Designing a minibinder for an NlpC/P60 family protein

Our target was an NlpC/P60 family protein from Selenomonadales, possibly just one domain of it.

The target sequence: MTDKEKLEREAIIKEALTWQKTPYHCGGRIKGAGTDCGLFILQVFENVGLLPHIEIPTYPIDIAANCATPMYLNKIKEYCHEVNREPLVGDIIVYKMKGSLVPHHAALCCDKEFIIHSHVKTGVTLSNRKGFKPFEVGIYSFDGWND

The starting binder: MIEKVRELIKKMKEEAGKSPKKFLKYAGELLKFIQKEMKKGNADDELEDLEFDLDFYFAFLAGGDMSPEKVVEEMMKSVEVFEKKLEEKEKQ

A model of the two together, with the target as the first chain:
């Protein structure tokens, strides 16, 4: 891992932490005012300068209660690549909760123990990865990183 | 199907404020029941929303992010939302 890549990964988590307690709002991308599970991550990457502004098409209001559609996963795959390793700082973890639904949640890896994510009931919060581990279905790393 | 859901919710309500352990036992039974119905294709949007919430709160509990008492409190809010939606649907 280069020094530039390490600093970029740390910048992602430093920025993400400033979003804590931002309430959940479908389609929101505004720190302190509202965000959803997918746009939180995209806006963090934009704010640190790793991605340009990326517009997400408007969808029915009820699909954004979680990262419920393949749209967010497809957007992640456009700028990130799947890895077959433990997540590093700033990697994206994708979740599918138990009930046969499509993958519908995503988080940023803060360290070996914690994730940061936007959840409909908590807003942006730190959570222990251990509790969510049974639901992990993929780990994605930003394409600008060599790992 | 809905009769079993209502039965388990009633049991959860009876344990709210008394025994988090018994509450969470019934919540776990409710979660498993809903998941089975979802695999059969029998769950509507309201039931799927309840399943999503229960799954998430059990994850918060397992990770130590929430105490059992806090999880009971939050699960009851989700149950109340579900019940209001169910009542509205039955009046249509």

Every structure and binding effect you will see was computed, and would need confirming by experiment.

We began with F52→Y and M66→W, and this mutant was predicted to outbind the starting design. Y52 stayed against the target's H104 but gave up M97, while the larger W66 rested on target T122, which methionine had only grazed. Either replacement could have helped, and both went into the new parent.

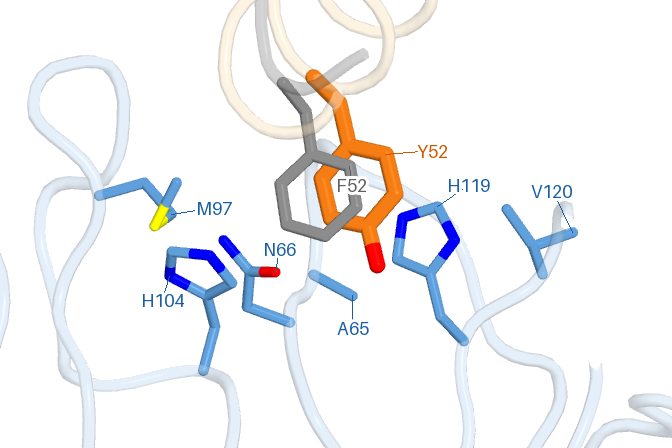
F52→Y near target M97, H104 and V120, with the old side chain gray, the new one orange and target residues blue. Here and below, any dashes link polar atoms that lie close in one sampled model; the discussion ignores those that don't recur across predictions.

We assessed D55→M with F56→L; the modelled binder fell far below the parent, with no reliable pose. D55 had hydrogen-bonded to the target backbone at K98 and G99, which methionine's side chain is ill suited to do. F56 had nestled among target M97, H104, H105, H119 and F132, so two likely anchors were disturbed at once.

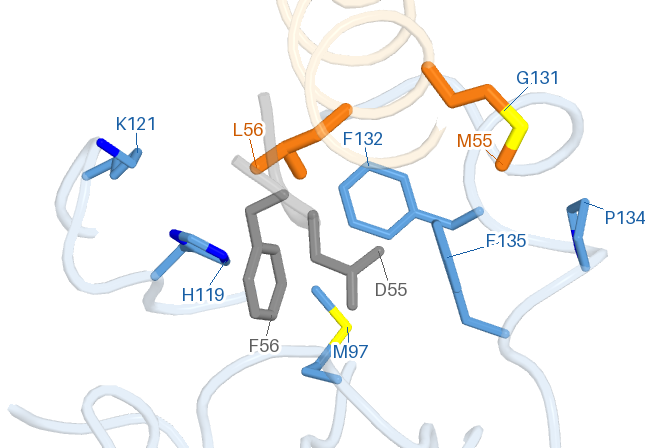
D55→M and F56→L with target M97, H119 and F132.

D49→A with D65→S was expected to lower affinity sharply, and the binder found no convincing placement. D49 had no lasting contact, but D65, in a loop, had lain against target S127 and hydrogen-bonded to the backbone of N128. That made the shorter, uncharged serine the likelier culprit.

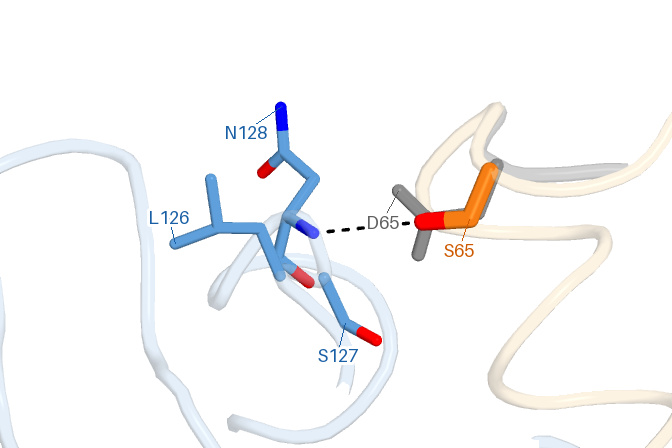
D65→S beside target S127 and N128.

The mutant with D45→G and D49→E roughly matched the parent in predicted binding. Neither position touched the target consistently, before or after, which probably explained the tolerance. We kept the parent.

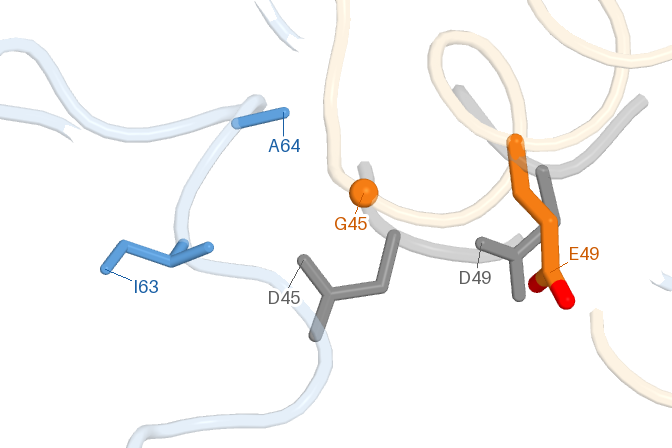
D45→G and D49→E near target I63 and A64.

Next came Y57→L with E74→A, and the model had it underperforming the parent. Both original residues had held target K121, the tyrosine by packing and the glutamate by a salt bridge. Without them the binder sat differently, L57 just brushing target I63 and A74 brushing L101. That lysine apparently helped set the orientation.

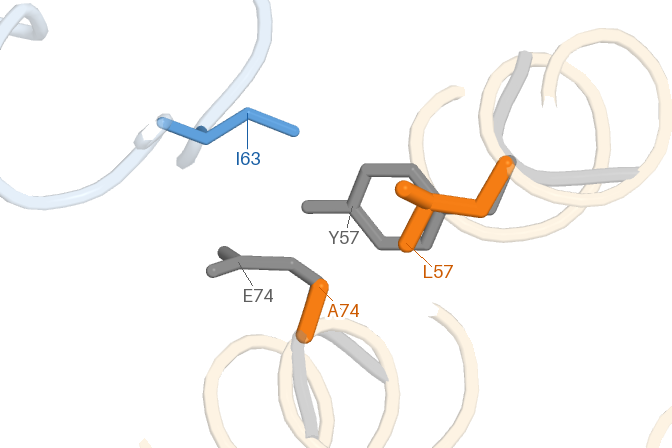
Y57→L and E74→A near target I63, with the parent overlaid on the mutant's pose.

F56→Y with A59→S was expected to weaken binding. S59 kept its contact with target F132 and hydrogen-bonded to the backbone of G131, and binder D53 gained a salt bridge to K121. But Y56 lost target H104 and H105, perhaps because the site had little room for a hydroxyl.

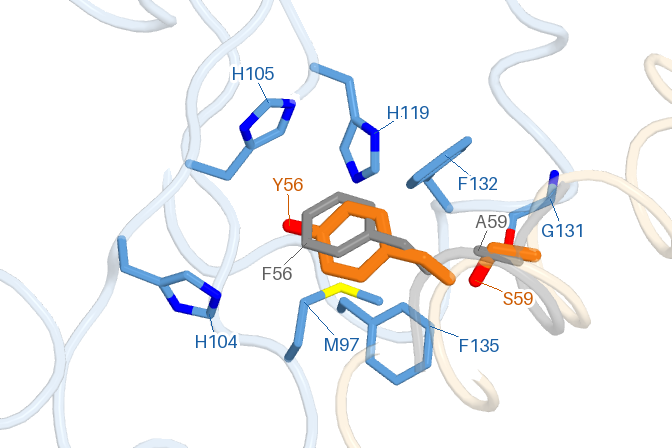
F56→Y and A59→S among target H104, H105, G131 and F132.

The mutant carrying Q35→H and F56→H was predicted to bind far less well than the parent. Position 35 still leaned on target K98, but H56, smaller and more polar than phenylalanine, also let go of H104 and H105. Binder D55 lost its hydrogen bond to K98, and a salt bridge from D53 to target K121 evidently did not compensate.

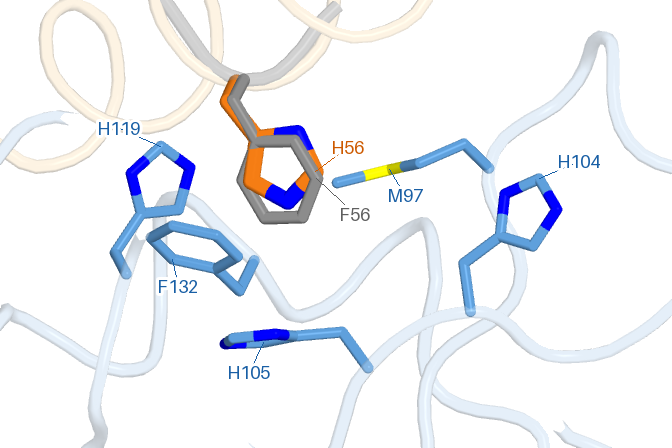
F56→H among target M97, H104, H105, H119 and F132.

We tested Y57→F with D65→E; the computed result was far poorer, without a dependable pose. These look like mild replacements, one removing a hydroxyl near target K121 and the other lengthening an acid by one carbon. Yet a hydrogen bond to the backbone, like that from D65 to target N128, can demand an exact reach.

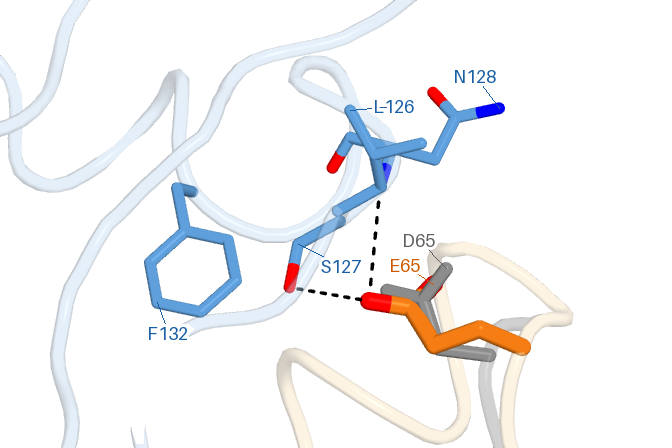
D65→E near target S127, N128 and F132.

D45→Y with E74→R was expected to reduce affinity. Position 45 remained clear of the target. R74 traded the salt bridge to target K121 for a hydrogen bond to its backbone, and although binder D53 paired with that lysine, bringing a positive charge beside it was probably unfavorable.

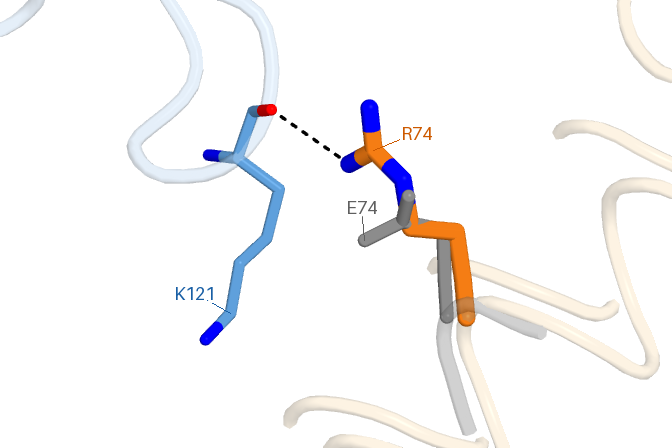
E74→R beside target K121.

The mutant with Y52→V and F60→P trailed the parent badly in the predictions, and could not be placed with confidence. It removed one ring from target H104 and another from H117, H119, T122 and F132. Proline may also have distorted the third helix, which carried most of the interface.

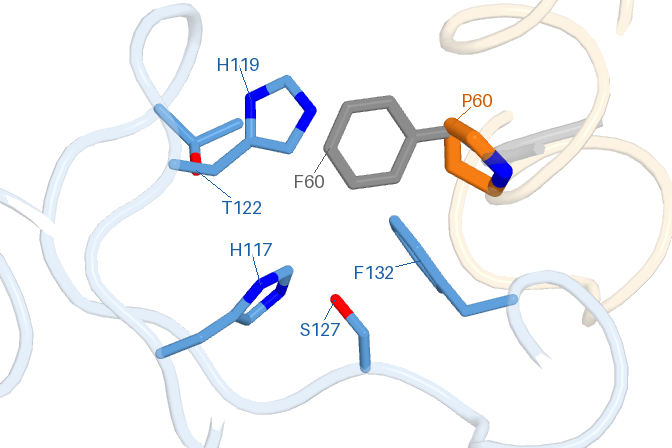
F60→P near target H117, H119, T122 and F132.

We then assessed A59→E with D65→E; predicted binding was much weaker, again with no trustworthy pose. A charged side chain replaced the small alanine against target F132, and the acid facing S127 and N128 grew longer. Every replacement of D65 so far had gone this way, though each had a companion.

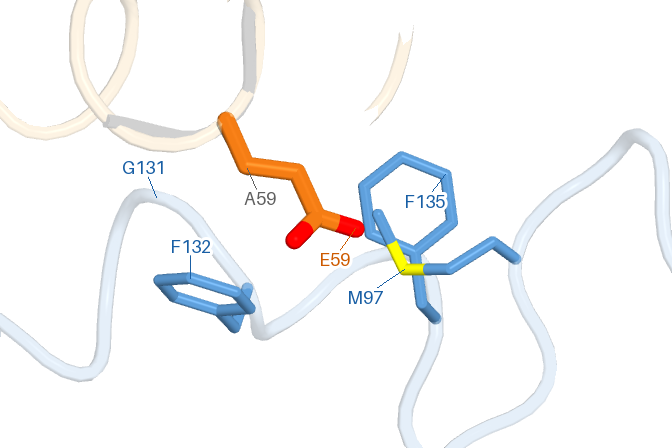
A59→E near target G131, F132 and F135, with the mutant overlaid on the parent's pose.

F56→L with A59→P was expected to cost affinity. P59 lay against target G131, F132 and F135, while L56 kept only H119 of its old neighbors and shifted toward V120 and K121. Binder M38 and E51 lost target G99, and Y52 lost H104, suggesting that this side of the interface had loosened.

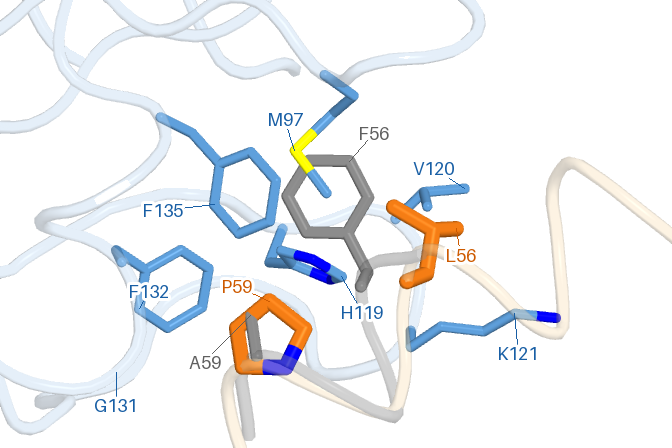
F56→L and A59→P with target H119, V120, K121 and F132.

The mutant with E48→I and F60→D was predicted to outbind the parent. Position 48 made no regular contact in either form. D60 gave up the ring's broad packing but hydrogen-bonded to target H119, and histidine can be a good partner for a carboxylate. Meanwhile binder Y52 reached V120, and D53 packed and formed a salt bridge with K121. These polar contacts may have outweighed the lost packing, and we carried both replacements forward.

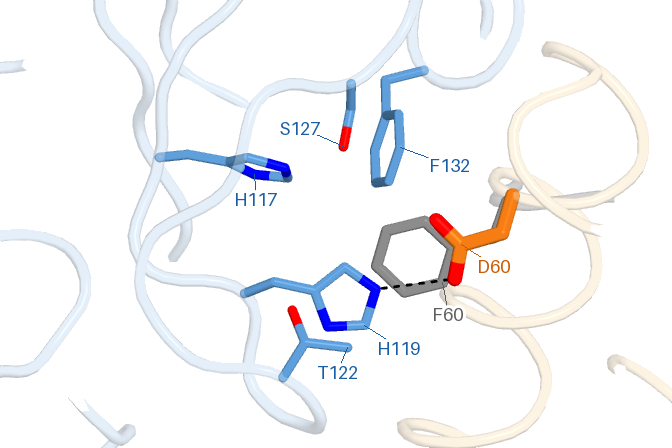
F60→D near target H117, H119, T122 and F132.

We evaluated D49→N with W66→M; the modelled binder outperformed the parent and took its place. N49 now packed against target I63, where a neutral amide may sit more comfortably than a charge, and binder E51 settled onto G99. The restored methionine scarcely reached target T122, so the tryptophan's contact seemed dispensable.

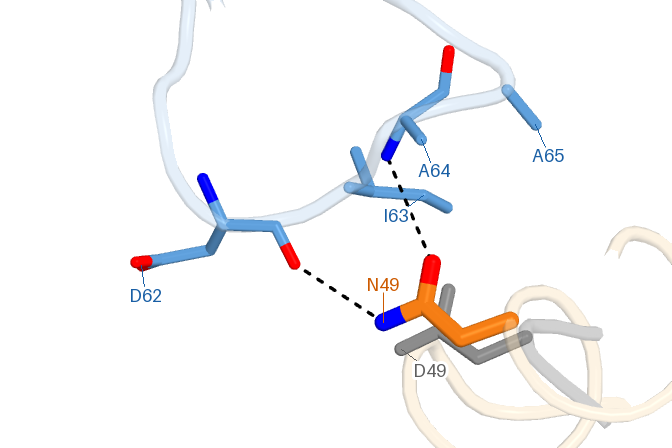
D49→N beside target D62, I63 and A64.

E51→D with D53→E was expected to raise affinity. The shorter D51 kept its packing and backbone hydrogen bond at target G99, and the longer E53 kept its packing and salt bridge at K121. Binder Q35 gained contact with K98, and Y52 with G99. The new lengths may simply have seated the helix better, and this mutant became the parent.

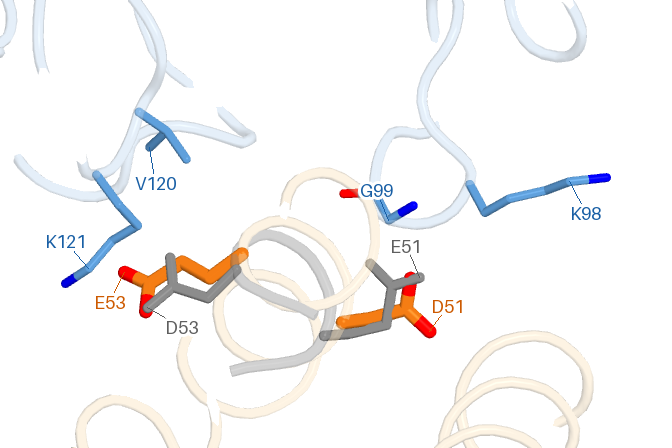
E51→D and D53→E with target K98, G99, V120 and K121.

The mutant with E53→D and A62→I was predicted to fall far short of the parent. D53 still paired with target K121, and I62 pressed on G131, which alanine had barely reached. Elsewhere, binder D45 lost target I63 and Y52 lost A64. Since earlier parents had accommodated D53, the bulky isoleucine may have tilted the helix away, though the two effects were not separated.

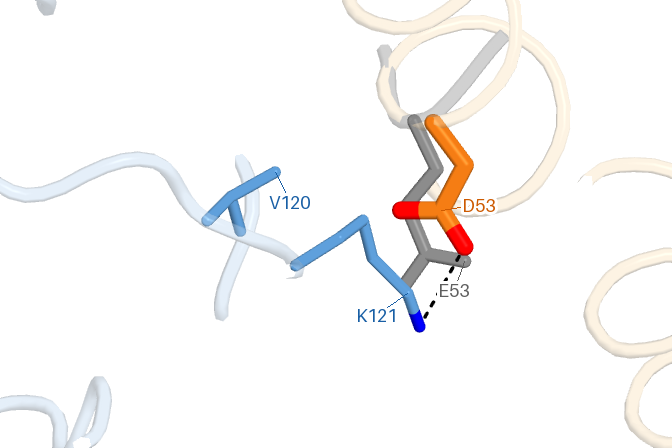
E53→D beside target V120 and K121.

We assessed D51→E with F56→D; the computed binder ranked far below the parent and had no credible pose. Glutamate had reached target G99 from position 51 before. The likelier trouble was replacing the ring among target M97, H105, H119, V120 and F132 with a small charged group.

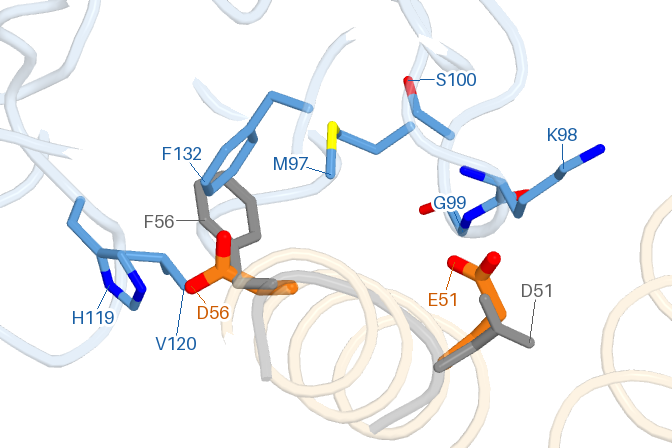
D51→E and F56→D near target M97, G99, H119 and F132, with the mutant overlaid on the parent's pose.

That left the parent carrying E48→I, D49→N, E51→D, F52→Y, D53→E and F60→D as the best design. It had a confidently modelled interface and was predicted to bind far better than the starting binder.

Its sequence: MIEKVRELIKKMKEEAGKSPKKFLKYAGELLKFIQKEMKKGNADDELINLDYELDFYFADLAGGDMSPEKVVEEMMKSVEVFEKKLEEKEKQ

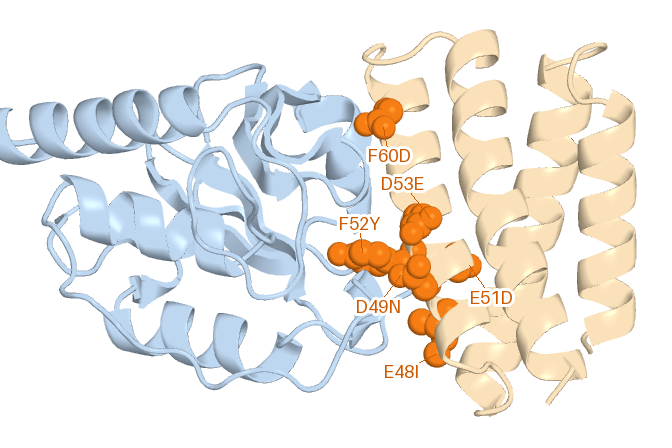
The whole final complex, with the target pale blue, the binder pale orange and side chains that differ from the start as orange spheres.

So what does this target want? Bearing in mind that replacements always came in pairs, the predictions favored a third helix with two central aromatic residues. One was F56, set among target M97, H105, H119, V120 and F132. The other was Y52, which in the best design hydrogen-bonded to H104 and touched A64, M97, G99, S100 and V120.

Around them, the predictions favored acids of particular lengths: D51 and D55 for the target backbone at K98 and G99, E53 for K121, D60 for H119, and D65 for the backbone of N128. Binder Y57 packed on target K121, N49 and D45 lay against I63, and Q35 and M38 covered K98 and G99. Small alanines seemed to suit positions 59 and 62, facing the target around G131 and F132.

The predictions argued against replacing F56 or D65, putting proline in that helix, adding bulk at position 62, or meeting target K121 with another positive charge.